# Nanobody substitutions against a Vibrio acyl-CoA synthetase

The target is an acyl-CoA synthetase from Vibrio, possibly a single domain of it: MNKLSTIFLTSVLSIVSTQALAHPLERLIEKNTTLYTESTESKESAYEEAMSMLTELKASSSIELKQQLDVYAINLVHKSISLDEGTYITAQEYMNEEGELLYKGVLNVAYQYLQLESNR

The starting nanobody, numbered sequentially along its chain, is: QVQLVESGGGLVQPGGSLRLSCVDSRSNSSKYAQNWYRQAPGKERELVAALLFPTYAKYADSVKGRFTISRDNAKNTVYLQMRDLKPEDTAVYYCNLYSVIRREDGPWGQGTQVTVSS

In silico complex, binder last:
């Protein structure tokens, strides 16, 4: 929503605002992170648990997403975290030390937030 | 805070049936897994049934084929239908929300007593 205004604001407002308070500039930051389910005994269960996890994320507020996705952001614009398109689920197969074949659901989560930037 | 109210417990003979209800007073609880637990005297609380969104249900081995978990979205109510009850099913039953992401339960309520007389 504000991607193009960042460029214009940097070049124009720096000249004009010598007598006014500095206006913060916002930058769009896009990130990916990975979430894992607990281990399950079947691939179907791994996908079902990952779908439940994705459903919980999609219904979460920006404040909840910050904690859930472990977002580390410099100068985060309050409540600006949101999920992007492109989130997808896979299942990881592995064998434990007892020789059991187990599965984990793997969420590749795409998200974005806004970062405040002033006079820098 | 989420407040869940369990009901439907009581005294029943072996082989009988009960249907427990869990009413959710908050509109946003449907995003979480919705679970039933039980705790018998002197024992640890154990998971009985889990309803993962959208409709995936899981059960403890001891209740498979006898218990059914379901949700009525219009009433914001989760049910535990218990059939073929046995004395070992005697316990206080709790419903709770479960965050799959955080792997955490919400606060516990008072529960509802189920007693199966021998």
């Amino acid at each position: 929503m504000n991607k193009l205004s960042t460029i214009f604001l940097t070049s124009v407002l720096s000249i004009v605002s010598t007598q006014a308070l500095a206006h913060p500039l916002e930058r769009l930051i896009e990130k990916n992170t990975t979430l894992y389910t607990e281990s399950t005994e079947s691939k179907e269960s791994a996908y079902e648990e990952a779908m439940s996890m994705l459903t919980e994320l999609k219904a979460s507020s920006s404040i909840e997403l910050k904690q859930q996705l472990d977002v580390y952001a410099i100068n985060l614009v309050h409540k600006s975290i949101s999920l992007d398109e492109g989130t997808y689920i896979t299942a990881q197969e592995y064998m434990n030390e007892e020789g059991e074949l187990l599965y984990k659901g793997v969420l590749n989560v795409a998200y974005q937030y806004l970062q405040l930037e002033s006079n820098r | 805070q989420v407040q869940l109210v369990e009901s439907g417990g009581g005294l029943v003979q072996p082989g009988g049936s009960l249907r427990l209800s869990c009413v959710d007073s908050r509109s946003n609880s449907s995003k979480y897994a919705q679970n039933w637990y039980r705790q018998a005297p002197g024992k640890e609380r154990e998971l009985v049934a889990a309803l993962l969104f959208p409709t995936y249900a899981k059960y403890a081995d001891s209740v498979k084929g006898r218990f059914t978990i379901s949700r009525d979205n219009a009433k914001n109510t989760v049910y535990l239908q218990m059939r073929d009850l046995k004395p070992e099913d005697t316990a206080v039953y709790y419903c709770n929300l479960y965050s799959v992401i955080r792997r955490e339960d919400g606060p516990w309520g008072q529960g509802t007593q189920v007693t199966v007389s021998s």

All structures here are computed, and every effect on binding comes from calculation rather than experiment.

## K31R

What happens when Lys31, in the binder's CDR1, becomes arginine?

Predicted affinity is higher, and this variant becomes the current lead. Lysine rests against the target's Ala59 and forms a salt bridge with Glu64. Arginine keeps these contacts and adds hydrogen bonds to Ser60 and the Ala59 backbone, probably because its broad guanidinium group can reach several partners at once.

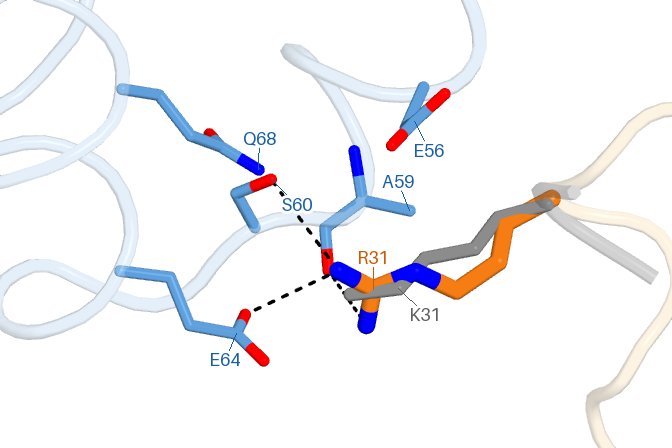
K31R near the target's Ala59, Ser60 and Glu64, with the old side chain gray, the new one orange and target residues blue. Here and below, any dashes link polar atoms that lie close in one sampled model; the description keeps to bonds found in a majority of the models.

## R31N

How does asparagine compare with that arginine?

The variant is expected to be a weaker binder, so Arg31 stays. Asn31 still touches the target's Ala59, but the hydrogen bonds and the Glu64 salt bridge disappear. A short, neutral amide seems to lack both the reach and the charge for this site.

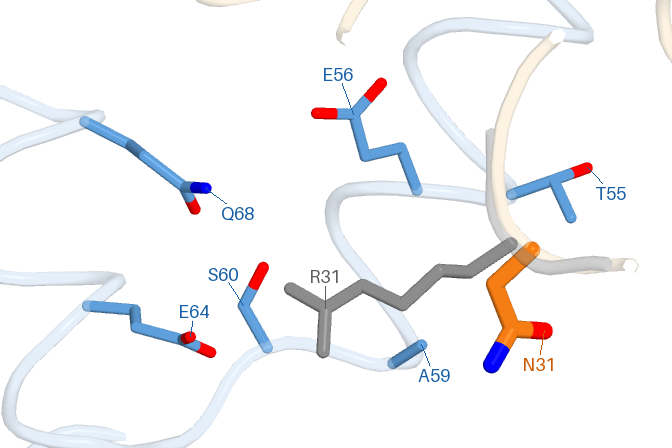
R31N beside the target's Ala59, Ser60 and Glu64.

## V100P

What does proline do in place of Val100 in CDR3?

It raises predicted affinity, and the current lead now carries K31R and V100P. Valine contacts the target's Met53 and makes a backbone hydrogen bond to Glu56. Proline, which has no backbone NH, gives up that bond but lies against Ser52 as well as Met53. Its ring may also hold the loop in a favorable shape.

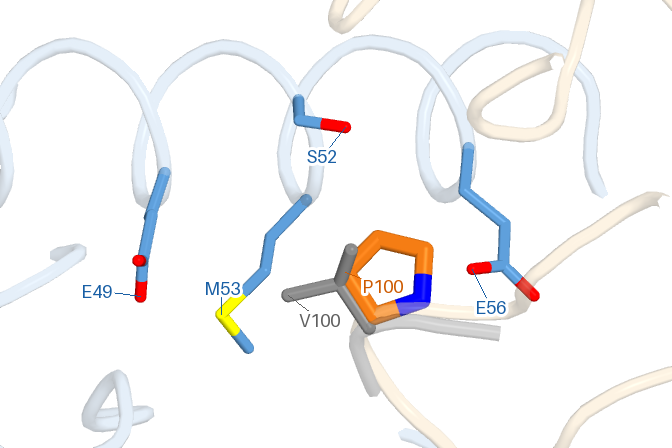
V100P with the target's Ser52, Met53 and Glu56.

## P54E

What if Pro54 in CDR2 becomes glutamate?

Predicted affinity is lower, and proline stays. Pro54 only grazes the target's Thr55, and glutamate finds no lasting partner. The binder's Phe53 also loses contact with Thr55, and its Tyr56 loses a hydrogen bond to Glu48. Removing proline may loosen the loop, while the added negative charge probably suits this acidic surface poorly.

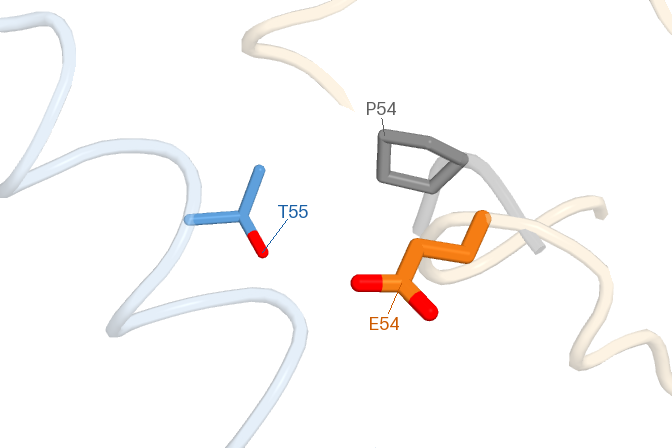
P54E near the target's Thr55.

## F53L and I101F

What follows from pairing leucine at CDR2 position 53 with phenylalanine at CDR3 position 101?

This variant is expected to be a much weaker binder and is set aside. In the current lead, Phe53 lies across the target's Glu48, Met51, Ser52 and Thr55. Ile101 nestles among Met53, Glu56, Leu57 and Gln68, with a backbone hydrogen bond to Glu56. The variant cannot be placed reliably on the target. A ring might crowd the Ile101 site, but neither substitution is tested alone.

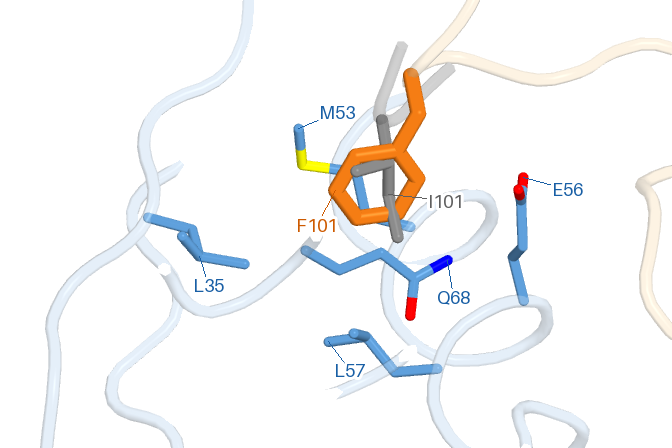
I101F among the target's Met53, Glu56, Leu57 and Gln68.

## A33G and R103M

How does the binder fare with glycine at CDR1 position 33 and methionine at CDR3 position 103?

Predicted affinity is far lower, and neither is kept. Ala33 brushes the target's Ser52, whereas glycine makes no stable contact. Methionine preserves Arg103's packing against the target's Glu38 but loses the salt bridge to it and the hydrogen bond to the Tyr36 backbone. Those losses are a plausible cause, though glycine's flexibility may contribute.

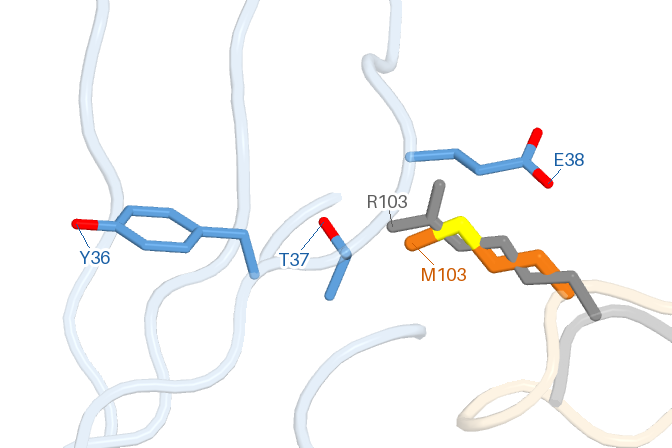
R103M beside the target's Tyr36, Thr37 and Glu38.

## S30V

What is the effect of replacing Ser30 in CDR1 with valine?

A much weaker binder is expected, so serine remains. Both residues make only glancing contact with the target's Thr55, so the contacts do not explain the drop.

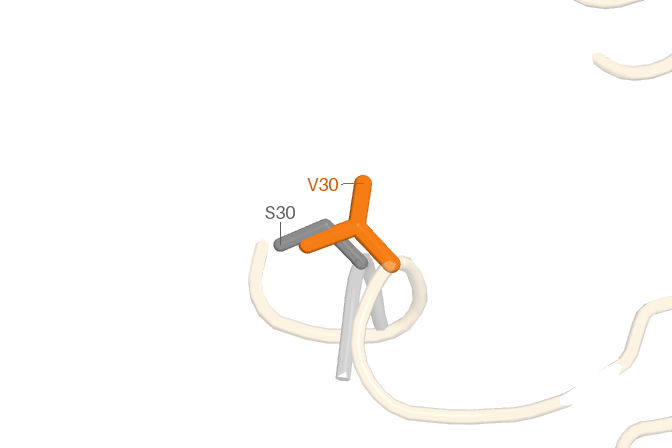
S30V, with no target residue close enough to be drawn.

## Y56D

What happens when Tyr56 in CDR2 becomes aspartate?

Predicted affinity falls sharply, and tyrosine is retained. Tyr56 hydrogen-bonds to the target's Glu44 and Glu48 and rests against Glu48. With aspartate, the modelled binding position is uncertain. The substitution removes the ring and puts a negative charge where acidic neighbors would probably repel it.

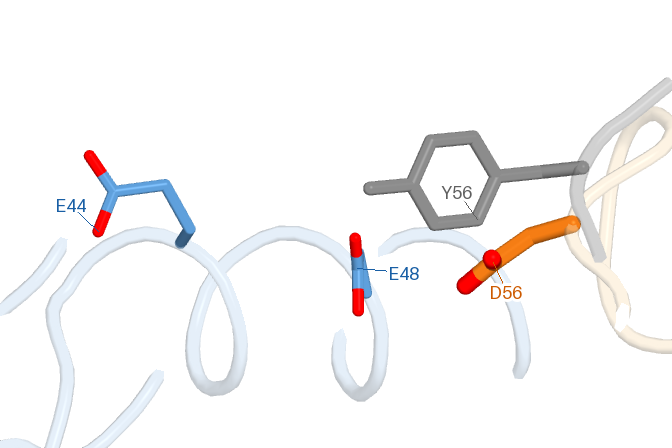
Y56D with the target's Glu44 and Glu48.

## K58D and P100G

What about aspartate for Lys58 in CDR2, together with glycine for Pro100 in CDR3?

The variant is expected to bind far more weakly and is dropped. Lys58 lies against the target's Glu48 and forms a salt bridge with it, while Pro100 contacts Ser52 and Met53. No dependable complex emerges for the variant. Charge reversal and a looser CDR3 could each be responsible.

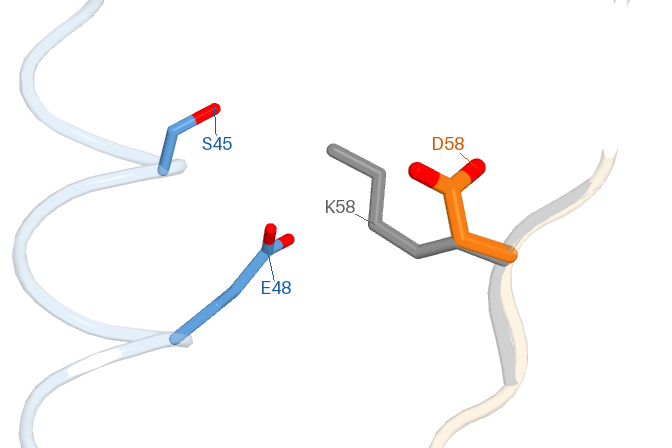
K58D near the target's Ser45 and Glu48, with the variant laid onto the earlier design's pose.

## L52Q

How does glutamine serve in place of Leu52 in CDR2?

Predicted affinity is much lower, so leucine stays. Leu52 makes a backbone hydrogen bond to the target's Ser52, but glutamine merely skims Glu49 and Ser52. The binder's Tyr56 also loses its hydrogen bond to Glu48, which suggests that this side chain helps position the surrounding loop.

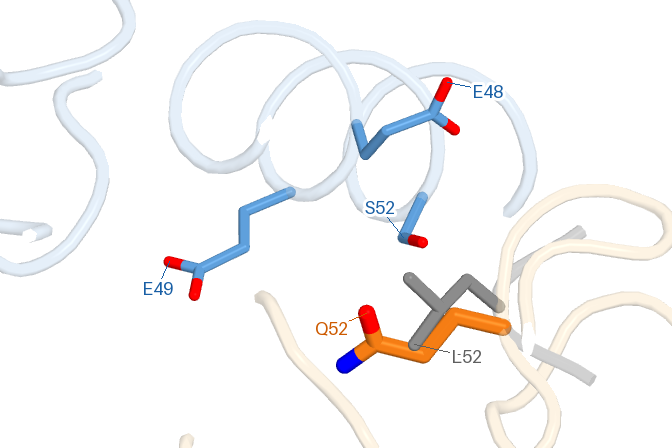
L52Q beside the target's Glu48, Glu49 and Ser52.

## L52F

And what does phenylalanine do at the same position?

It too is expected to make a much weaker binder, leaving the current lead unchanged. Where leucine allows a backbone hydrogen bond to the target's Ser52, phenylalanine yields no trustworthy arrangement of the two proteins. Being hydrophobic is apparently not enough, and the ring may be too bulky.

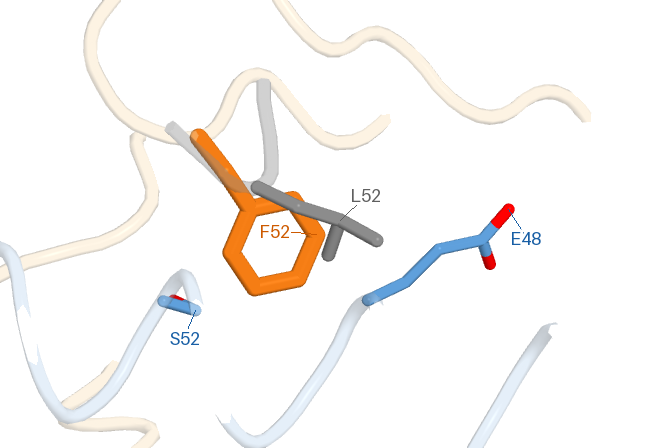
L52F near the target's Glu48 and Ser52, with the variant laid onto the earlier design's pose.

## R31K

What happens if CDR1 position 31 returns to lysine, with Pro100 now present?

Predicted affinity is far lower, and Arg31 stays. Arginine touches the target's Ala59, hydrogen-bonds to Ser60 and pairs with Glu64, whereas the lysine variant cannot be positioned with confidence. Positive charge alone seems insufficient. Lysine does reach Glu64 in the starting design, however, so the size of this drop is not fully explained.

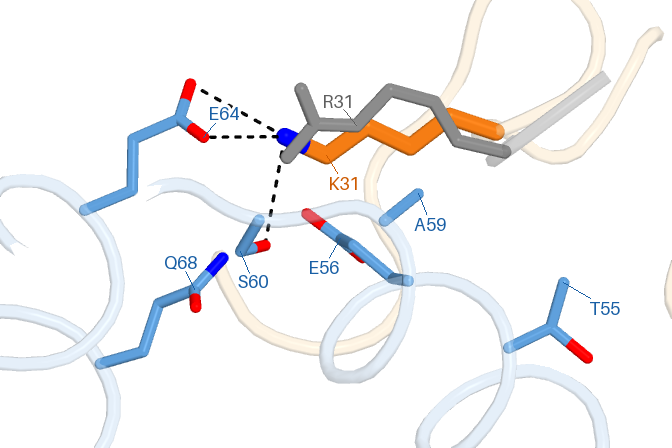
R31K with the target's Ala59, Ser60 and Glu64.

## A33V and L52I

What comes of combining valine at CDR1 position 33 with isoleucine at CDR2 position 52?

The variant is expected to be a stronger binder, and both substitutions join K31R and V100P in the current lead. Val33, like alanine, only brushes the target's Ser52. Ile52 trades leucine's backbone hydrogen bond to Ser52 for packing against Glu48, while the binder's Phe53 loses contact with Thr55. The β-branched side chains may settle the loops better, but neither can be credited alone.

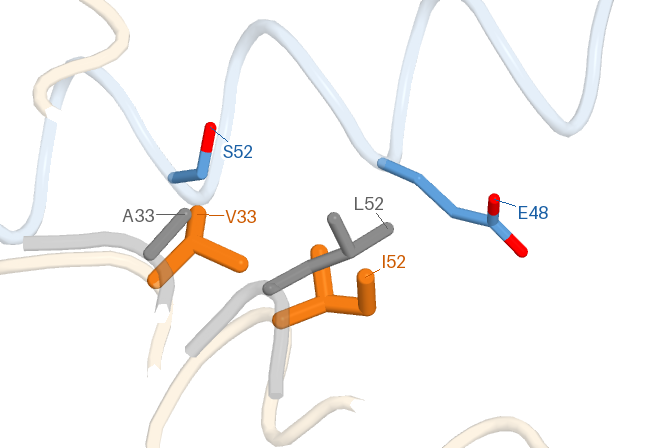
L52I and A33V near the target's Glu48 and Ser52.

## Y32N

What if Tyr32 in CDR1 becomes asparagine?

Predicted affinity drops steeply, so tyrosine is kept. Tyr32 rests against the target's Glu56, and the asparagine variant has no reliable modelled placement. A small amide probably cannot replace the broad surface of the ring.

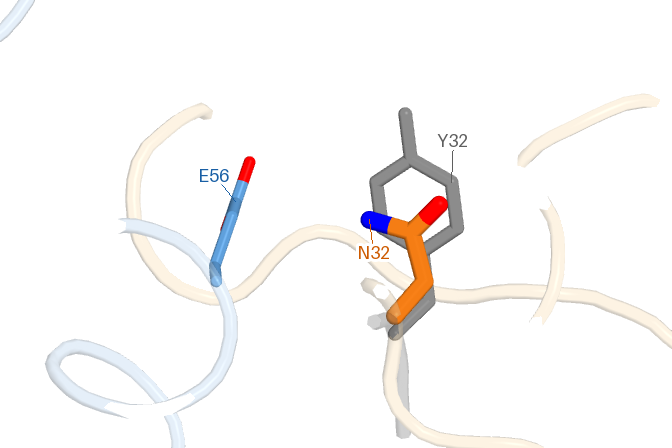
Y32N beside the target's Glu56.

## Y56F

What happens when Tyr56 in CDR2 keeps its ring but loses its hydroxyl?

A weaker binder is expected, and Tyr56 stays. Phenylalanine contacts the target's Glu48 and Met51 but cannot make the hydrogen bonds to Glu44 and Glu48. Nearby, the binder's Ile52 shifts from Glu48 to Ser52, Phe53 leaves Met51, and Pro54 leaves Thr55. The hydroxyl therefore appears to help anchor CDR2.

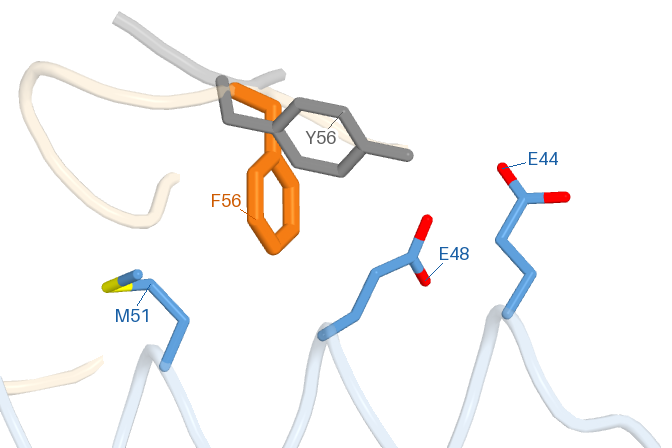
Y56F with the target's Glu44, Glu48 and Met51.

## P54V and R102Q

How do valine at CDR2 position 54 and glutamine at CDR3 position 102 work together?

Predicted affinity is lower, and neither is carried forward. The binder adopts a different pose, in which Val54 makes a backbone hydrogen bond to the target's Glu56 in place of proline's contact with Thr55. Arg102's salt bridge to Glu56 is gone, and glutamine finds no consistent partner. Lost rigidity or lost charge could account for the result.

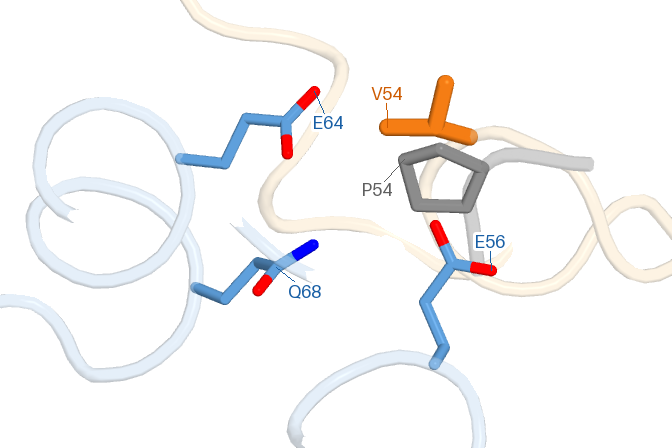
P54V near the target's Glu56, Glu64 and Gln68, with the old binder laid onto the new pose.

## F53T and I101V

What is the effect of threonine at CDR2 position 53 alongside valine at CDR3 position 101?

Predicted affinity is essentially unchanged, and the current lead stands. Thr53 touches the target's Met51 as phenylalanine does, and the binder's Tyr56 gains contact there too. Val101 preserves isoleucine's packing against Met53, Glu56, Leu57 and Gln68, plus the backbone hydrogen bond to Glu56. These retained contacts probably explain why the smaller pair is tolerated.

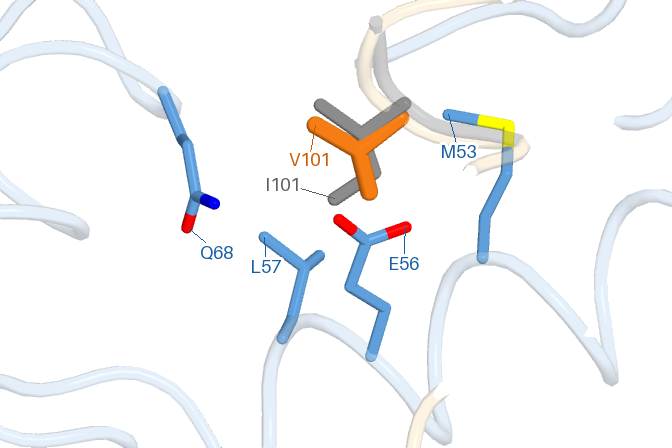
I101V among the target's Met53, Glu56, Leu57 and Gln68.

## P100V

What does restoring valine at CDR3 position 100 do in this background?

The variant is expected to be a much weaker binder, so proline stays. Valine keeps contact with the target's Met53 and regains the backbone hydrogen bond to Glu56, but it loses Ser52. The binder's Arg102 also loses its salt bridge to Glu56, supporting the idea that proline organizes the loop.

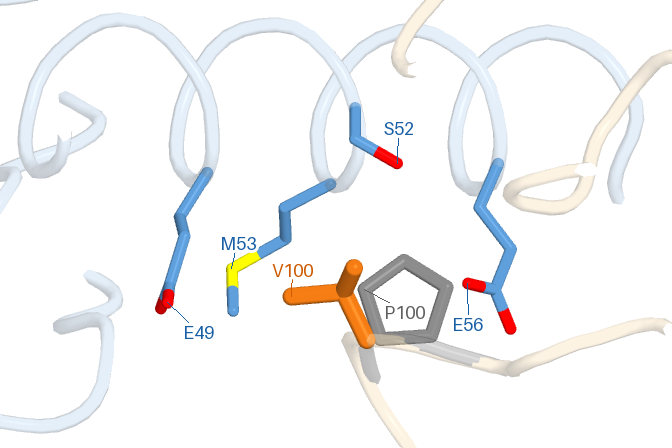
P100V with the target's Ser52, Met53 and Glu56.

## F53I

How does isoleucine compare with Phe53 in CDR2?

It gives lower predicted affinity, and phenylalanine remains. Ile53 keeps contact with the target's Met51 and adds Ser52. However, the binder's Pro54 loses Thr55, and Arg102 loses its salt bridge to Glu56. A shift in the wider fit is a likelier cause than loss of the ring itself, since threonine is tolerated here alongside I101V.

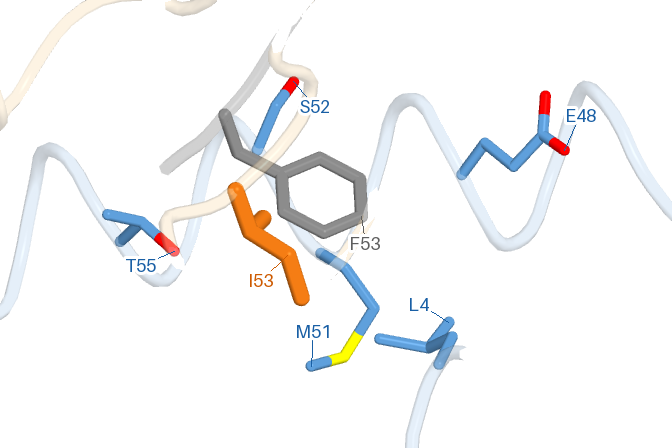
F53I near the target's Glu48, Met51, Ser52 and Thr55.

## The resulting design

The best design overall carries K31R, A33V, L52I and V100P. It has a confidently modelled interface and is expected to be a much stronger binder than the starting nanobody.

Its sequence is: QVQLVESGGGLVQPGGSLRLSCVDSRSNSSRYVQNWYRQAPGKERELVAALIFPTYAKYADSVKGRFTISRDNAKNTVYLQMRDLKPEDTAVYYCNLYSPIRREDGPWGQGTQVTVSS

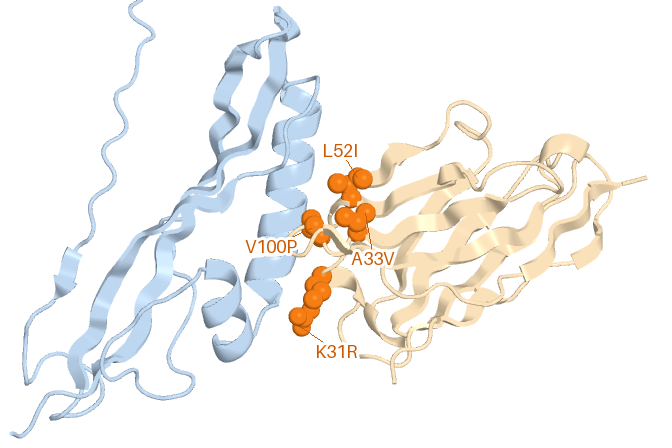
The whole final complex, with the target pale blue, the binder pale orange and side chains that differ from the start as orange spheres.

## What does this target want from a binder?

The predictions favor positive charges and hydrogen-bond donors facing the target's glutamates. The binder's Arg31 pairs with Glu64, Lys58 with Glu48, Arg102 with Glu56, and Arg103 with Glu38, although only position 31 is tested alone. There, arginine outperforms both lysine and asparagine. At binder position 56, tyrosine is favored, with its hydroxyl reaching the target's Glu44 and Glu48.

For packing, the models favor the binder's Tyr32 against Glu56, Pro100 against Ser52 and Met53, and a compact aliphatic residue at 101 beside the target's Met53 and Leu57. Binder position 52 suits leucine, or isoleucine together with Val33. Phe53 and Pro54 meet the target's Met51 and Thr55, though the ring at 53 is dispensable in one combination.

The predictions argue against acidic residues at binder positions 54 and 56, glutamine or phenylalanine at 52, asparagine at 32, and giving up Pro100. They also disfavor valine at 30, so even a residue at the edge of the interface deserves caution.